# A Minibinder Against an ArsR-Type Helix-Turn-Helix Domain

The surface covered by this binder lay on an HTH arsR-type domain-containing protein, where a helix met a neighboring pair of strands. Serines and glutamines made one end of the helix polar, while arginines gave the other end a positive charge. The strands added an exposed isoleucine, a tyrosine and another arginine.

Target sequence: MQKGPLCRHADDAAAFLTAFANSKRIQIMCELLSGELAVGTIAVKVGLSQSALSQHLARLRSLGLVRTRRDKQTIYYSCNSENVRTLFATLDLMFVNPPAKVPLALAHST

Starting binder sequence: SAFDRLARKVGRYIYRELERRARRVVRKAVREDLSEDEAHDMLGDVLAPFEDELGEYAEEMYEEIFEELIREIKRRLARKRRRQ

Predicted structure:
């Protein structure tokens, strides 16, 4: 995969990162990376009213980070973005499973 | 002051635009018998472009306004169905 210089993509990169500069949007995406969910189920899982949830979902939709599917009266959300999976895998390394430190024996070999 | 006038002018424009878009959603929801999930999604689409300008204050304000608009949609749909 080819990428141009990041500075030429700064606006897109900032928009992508800004989508997740909100703890509720991170929580929403964690749920959706595990599978498709009805809007009402998402609201319960992240502790939001559906009204508060709707603006977060709209922002994720506008950036192409989630997809919707309608079944009768219910709307379902899912995430199939490889960029999101890559970002969240990186965040996992940074916050949940930080990189292993240099073994203590090597650190003292100086 | 000039800064005060600019801030009010920008805020008034944003409020007018939000109201105009939200009223279109109410009309469409009633006309097309949209579900509550669809109405919520469409109202969320109204707010999302303005999230940065409105900040946390607007989120609280728009939650209250959105709930009133959803109640209005429900009232209008109930009247529509009784006339059919």
């Amino acid at each position: 995969m080819q990428k141009g210089p990041l500075c030429r993509h700064a606006d897109d990169a900032a928009a992508f990162l800004t989508a997740f500069a909100n703890s509720k949007r991170i929580q929403i995406m964690c749920e959706l990376l595990s599978g498709e969910l009805a809007v009402g189920t998402i609201a319960v899982k992240v502790g939001l009213s559906q009204s508060a949830l709707s603006q977060h979902l709209a922002r994720l939709r506008s950036l192409g980070l989630v997809r919707t599917r309608r079944d009768k009266q219910t709307i379902y959300y899912s995430c199939n973005s490889e960029n999101v999976r890559t970002l969240f895998a990186t965040l996992d390394l940074m916050f949940v499973n930080p990189p292993a430190k240099v073994p203590l024996a090597l650190a003292h070999s100086t | 002051s000039a800064f005060d006038r600019l801030a009010r002018k920008v805020g008034r424009y944003i409020y007018r635009e939000l109201e105009r878009r939200a009223r279109r959603v109410v009309r469409k929801a009633v006309r097309e018998d949209l579900s509550e999930d669809e109405a919520h999604d469409m109202l969320g689409d109204v707010l999302a472009p303005f999230e940065d300008e409105l900040g946390e204050y607007a989120e609280e304000m728009y939650e209250e306004i959105f709930e009133e608009l959803i109640r209005e949609i429900k009232r209008r749909l109930a009247r529509k169905r009784r006339r059919q």

The 84-residue binder met this surface mainly with its third helix, supported by the fourth. Nothing was measured in the laboratory; all structures and effects on binding were model predictions. In each round, mutations were made in the template, meaning the best design up to that point.

## The center of the site and the strand edge

Round 1 combined S35Q and F66N. Binder S35, in a loop, had rested against target Q73, while F66 on the fourth helix had grazed target S51 and S54. Predicted affinity decreased. The variant could not be placed reliably on the target, so its contacts were unknown. Exchanging a large hydrophobic ring for a small amide may have loosened local packing.

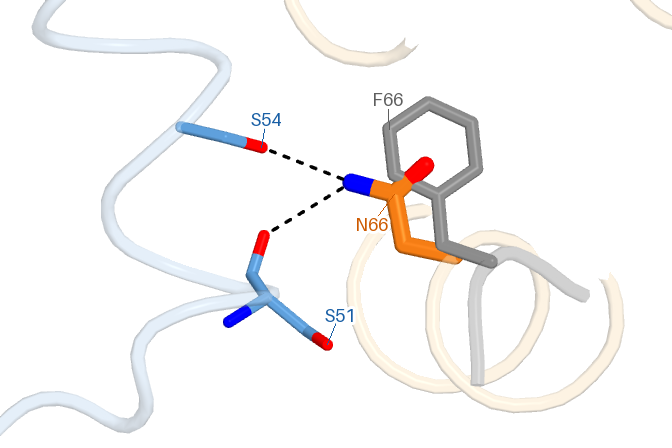
F66N is shown beside target S51 and S54, with the old side chain in gray, the new one in orange and target residues in blue. Here and below, any dashes link polar atoms that lie close in one sampled model; only those that persist from model to model count as bonds in the text.

Round 2 paired D37H with F66Q, again replacing the ring near target S51 and S54. Binder D37 had hydrogen-bonded to target Q50 and the backbone of I75, and had also packed against I75. The pair was computed to be strongly unfavorable. No dependable binding geometry emerged, but a bulkier histidine would plausibly struggle to reproduce the hydrogen bonds of a short carboxylate.

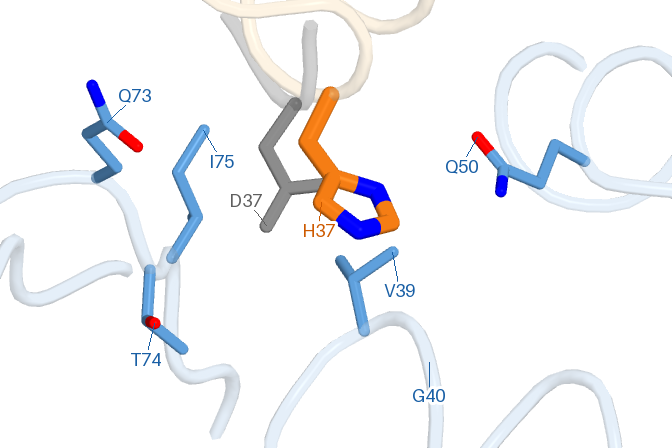
D37H is shown with target residues including V39, Q50 and I75.

In round 3, the mutations were G44I and E67D. Binder G44 had lain just within reach of target S54, Q55 and A58, and binder E67 had packed against and hydrogen-bonded to target S51. Predicted affinity decreased sharply, and the arrangement of the complex became uncertain. Glycine may have let the helices approach closely, leaving no room for a branched side chain.

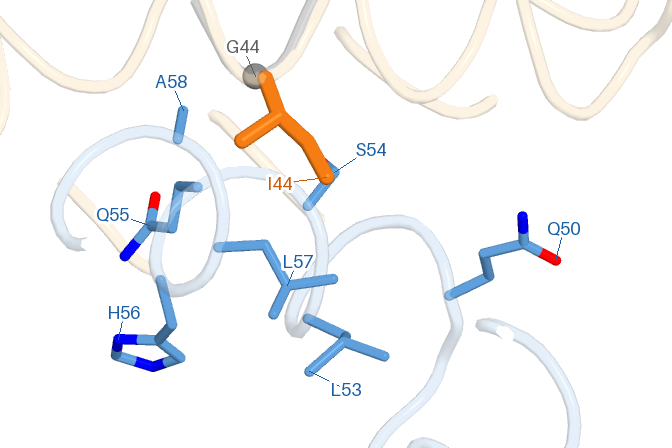
G44I is shown near target S54, Q55 and A58, with the variant superimposed on the template's pose.

Round 4 introduced H40M and E67Y. Both original residues had packed against target S51 and hydrogen-bonded to it, and H40 had also contacted target Q50. The variant was a poorer predicted binder, with no trustworthy placement. Disturbed hydrogen bonding around the serine was a possible cause, since methionine is a weak partner for a hydroxyl and tyrosine is much bulkier than glutamate.

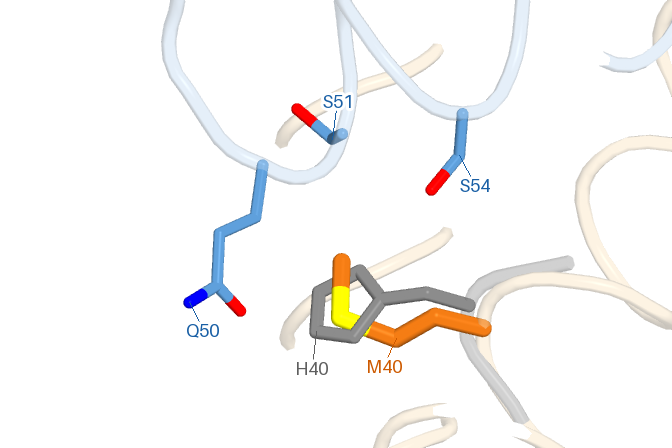
H40M is shown with target Q50, S51 and S54.

## The arginines and their surroundings

Round 5 tested H40S and E51S. Binder H40 had engaged target Q50 and S51, whereas binder E51 had formed salt bridges with target R25 and R59. A large decrease in predicted affinity followed. New contacts could not be assigned, though serine was probably too short to replace the histidine and offered the arginines no countercharge.

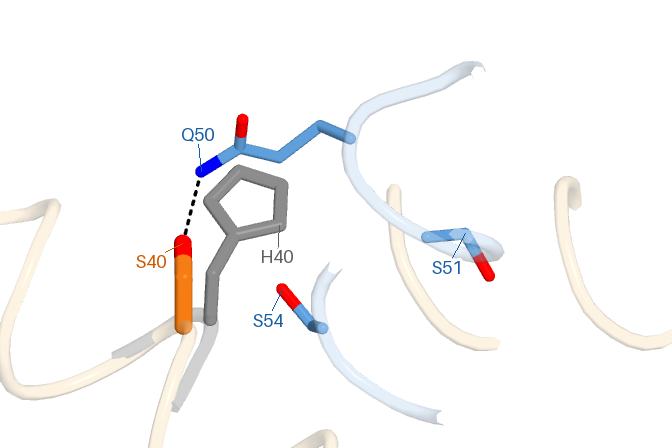
H40S is shown beside target Q50, S51 and S54.

Round 6 combined G44T, at the glycine facing target S54, Q55 and A58, with E51Q, at the glutamate paired with target R25 and R59. This was computed to be unfavorable, and the binding mode was unresolved. Glutamine keeps the length of glutamate without its charge, and threonine branches close to the backbone, so either lost attraction or crowding could have been responsible.

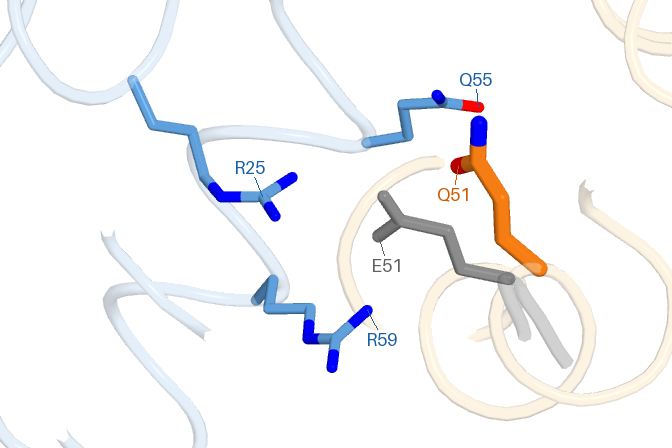
E51Q is shown near target R25, Q55 and R59, with the variant overlaid on the template's pose.

Round 7 brought in D41A and D52H. Binder D41 had met target R61 through a salt bridge, packing and a backbone hydrogen bond, and had hydrogen-bonded to target Y77. Binder D52 had only brushed target R59. Predicted affinity was essentially unchanged, and the template was kept. Binder A41 retained just the backbone bond, while H52 lightly touched target T18 and R59. The aspartate's side-chain contacts apparently gave little net benefit, unless H52 made up for their loss.

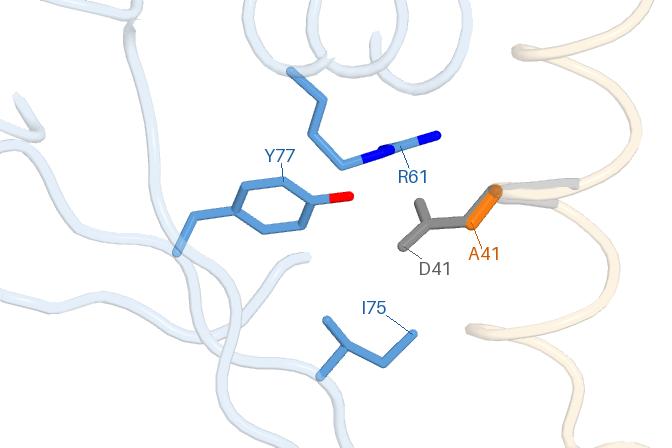
D41A is shown with target R61, I75 and Y77.

In round 8, E38R accompanied F66Y. Binder E38 had packed against target R70 and I75 and formed a salt bridge with R70; F66 had skimmed target S51 and S54. The result was a much poorer predicted binder that lacked a reliable pose. Reversing the charge probably set one arginine against another, although the added tyrosine hydroxyl may also have mattered.

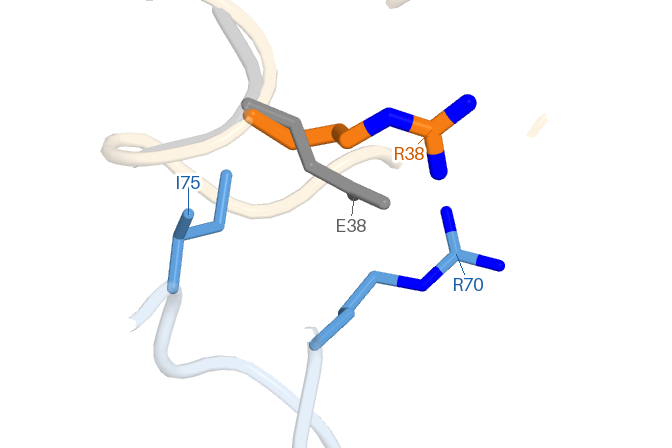
E38R is shown beside target R70 and I75.

Round 9 applied E51K and F66A, replacing the acidic partner of target R25 and R59 and the ring near target S51 and S54. Predicted affinity decreased greatly. The complex was too uncertain to interpret, but lysine would be expected to repel the arginines, and alanine could have left a packing gap.

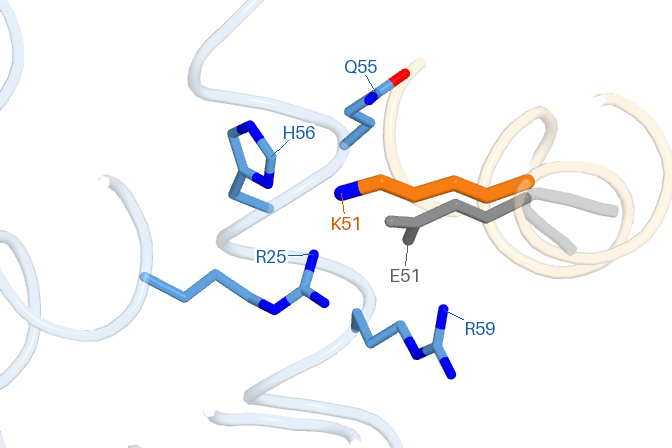
E51K is shown near target R25 and R59, with the variant placed on the template's pose.

## The strands and the length of the target helix

Round 10 joined D37T with E59L. Binder D37 had hydrogen-bonded to target Q50 and the I75 backbone, while binder E59 had made glancing contact with target Q55 and H56. The combination was computed to be unfavorable and gave no well-defined complex. Threonine can form hydrogen bonds, but perhaps lacked the reach or charge that suited aspartate to this spot.

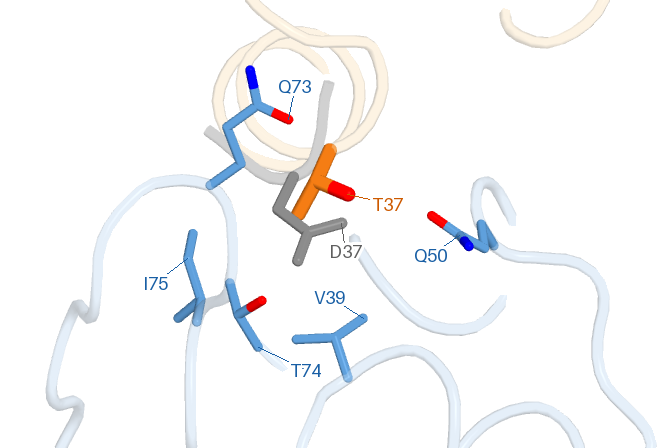
D37T is shown with target residues including Q50, Q73 and I75.

Round 11 combined D52Q and F66Y. The old contacts had been marginal, D52 with target R59 and F66 with target S51 and S54. Predicted affinity decreased steeply, and no credible placement remained. Such light contacts did not explain the loss. Because F66Y also appeared in round 8, a poorly accommodated hydroxyl was one possibility, but it was not tested alone.

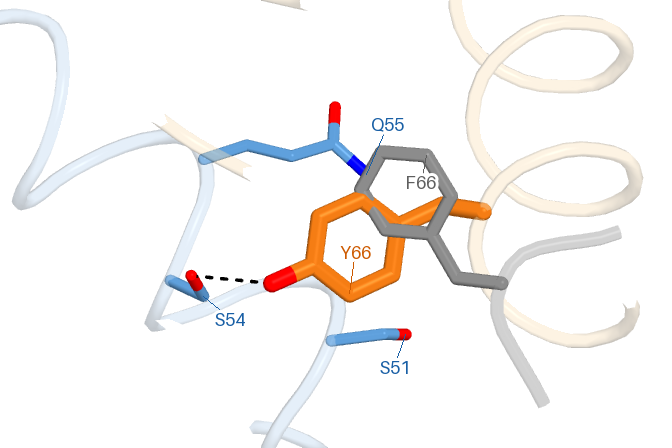
F66Y is shown beside target S51, S54 and Q55.

Round 12 made D41M and A48L in a template that was still the starting design. Binder D41 had made polar contacts with target R61 and Y77, and binder A48 had rested on target A58. Predicted affinity increased greatly, and the variant became the template.

Binder M41 gave up the salt bridge and the bond to target Y77, but kept its packing and backbone bond with R61 and now reached I75. Binder L48 covered target R59 as well as A58. Elsewhere, binder S35 gained a hydrogen bond to the target Q73 backbone, and D37 packed against target V39. Arginine has a hydrocarbon stem beneath its charged tip, so broader nonpolar contact was a likely reason for the gain. The share due to each mutation was unknown.

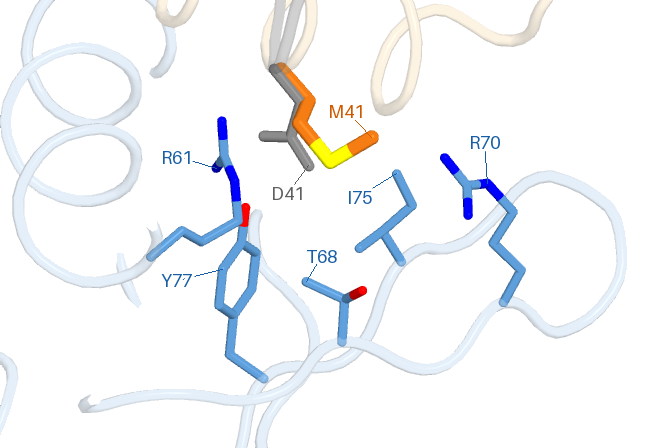
D41M is shown among target R61, T68, R70, I75 and Y77.

## The polar patch and the margins

Round 13 introduced Y62G and F66I on the fourth helix. In the template, Y62 had scarcely reached target Q55, and F66 had grazed target S51. The variant was a better predicted binder, and both mutations were carried forward. Binder I66 packed against target S51, while G62 remained in faint contact with target Q55. Removing the bulky rings while keeping position 66 hydrophobic may have helped the helix settle against the target.

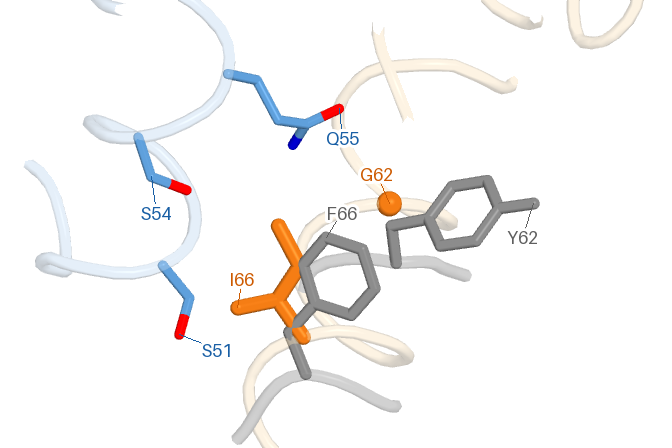
F66I and Y62G are shown with target S51, S54 and Q55.

Round 14 tested Y15V and A58R. Binder Y15, on the second helix, had made no persistent target contact, and binder A58 had just touched target Q55. Predicted affinity increased, so both mutations entered the template. Binder V15 likewise lacked a lasting contact, and R58 only brushed target Q55. The contacts left this gain unexplained.

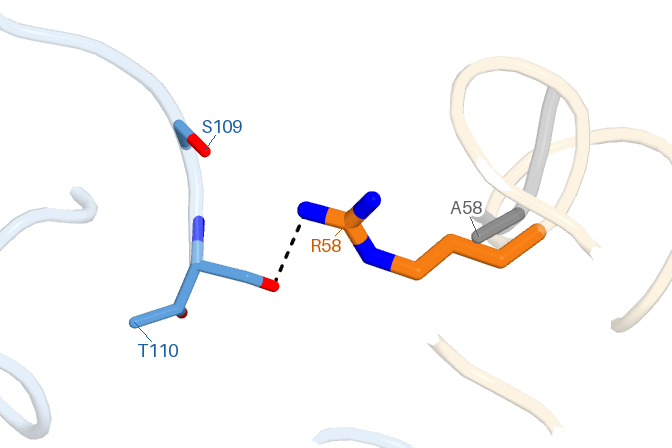
The binder mutation A58R is shown with target S109 and T110.

Round 15 paired D37R with I66M. Binder D37 had packed against target V39 and I75 and hydrogen-bonded to Q50 and the I75 backbone; binder I66 had rested on target S51. The pair was computed to be highly unfavorable. Binder M66 still met the serine, but R37 kept only its contact with target V39. Backbone-mediated hydrogen bonds also disappeared between binder S35, M41 and E59 and target Q73, R61 and Q55, respectively. The long arginine probably displaced a polar anchor and shifted the wider interface.

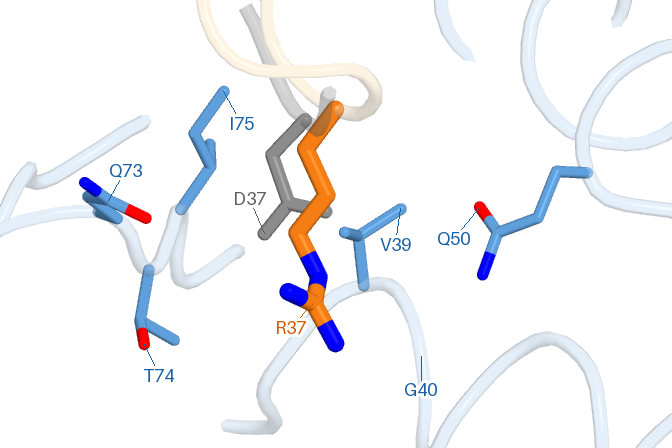
D37R is shown with target residues including V39, Q50, Q73 and I75.

In round 16, the mutations were E53K and R58Q. Binder E53 had had no regular partner on the target, and R58 had lightly touched target Q55. Predicted affinity stayed about level, and neither mutation was retained. Binder Q58 hydrogen-bonded to target Q55, while K53 found no partner. An exposed hydrogen bond may have added little because it merely replaced bonds to water.

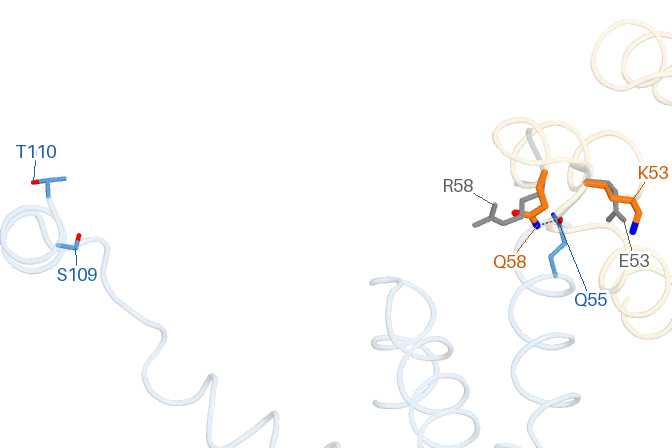
R58Q and E53K are shown with target Q55, S109 and T110.

Round 17 combined E38D and G62A. Binder E38 had formed a salt bridge with target R70 and packed against I75, while G62 had grazed target Q55. This made a poorer predicted binder. Binder D38 kept the salt bridge but lost the isoleucine contact, and A62 packed against target Q55. The extra methylene of glutamate may have supplied useful packing, or the new methyl group may have hindered close approach.

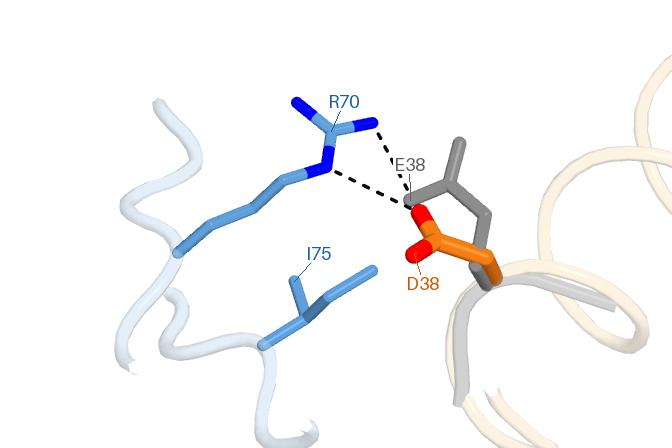
E38D is shown beside target R70 and I75.

Round 18 introduced L47P and E67G. Binder L47 had lain against target Q55, and E67 against target S51. Predicted affinity decreased sharply. Binder P47 held no stable contact, D37 lost its bond to target Q50, and L48 no longer packed against target A58 and R59. New backbone-mediated hydrogen bonds from binder G67 and H40 to target S51 did not compensate. Proline lacks the amide hydrogen used in helical bonding and probably distorted the third helix, while glycine may have loosened the fourth.

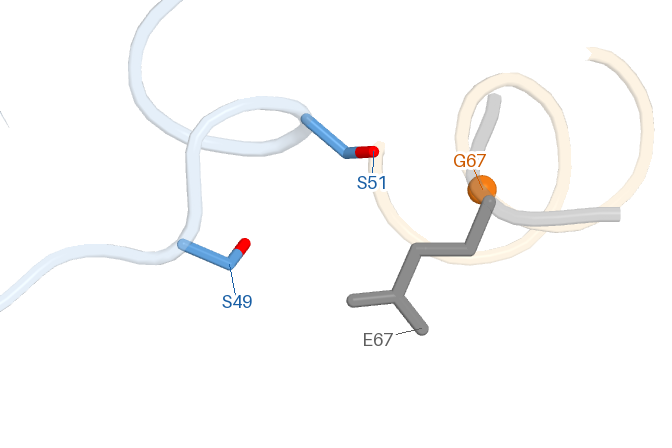
E67G is shown with target S49 and S51.

## The whole interface

The best design overall came from round 14 and carried Y15V, D41M, A48L, A58R, Y62G and F66I. It was a far better predicted binder than the start, with a confidently modelled interface.

Final binder sequence: SAFDRLARKVGRYIVRELERRARRVVRKAVREDLSEDEAHMMLGDVLLPFEDELGEYREEMGEEIIEELIREIKRRLARKRRRQ

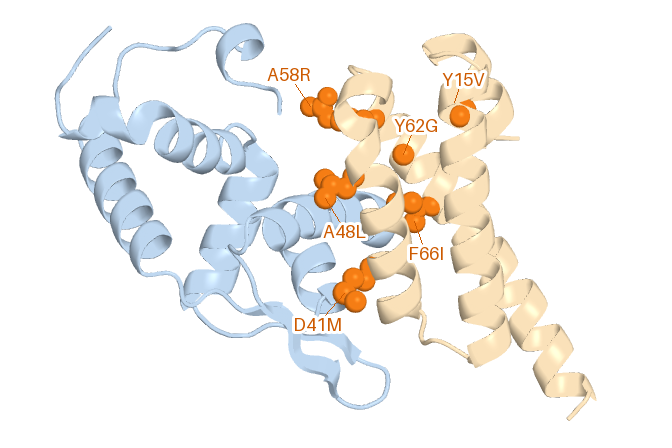
The final complex is shown with the target in pale blue, the binder in pale orange and side chains that differ from the start as orange spheres.

The predictions favored a third helix that combined polar anchors with nonpolar packing, although paired mutations made each single-position preference an inference. Aspartate suited binder position 37, against target Q50 and the I75 backbone, and histidine suited position 40, against target S51. Glutamates at binder positions 38 and 51 matched target R70 and R59, and the unvaried D45 paired with target R61. Sizable hydrophobic residues, methionine at 41 and leucine at 48, covered target R61, I75, A58 and R59.

On the fourth helix, the favored combination was glycine at 62 with isoleucine at 66, while binder E59, E63 and E67 met the polar surface around target N22, S49, S51 and Q55. The predictions argued against positive charges facing the target's arginines, branched side chains at binder position 44, polar or very small residues at 66, proline within the third helix, and each tested replacement of D37.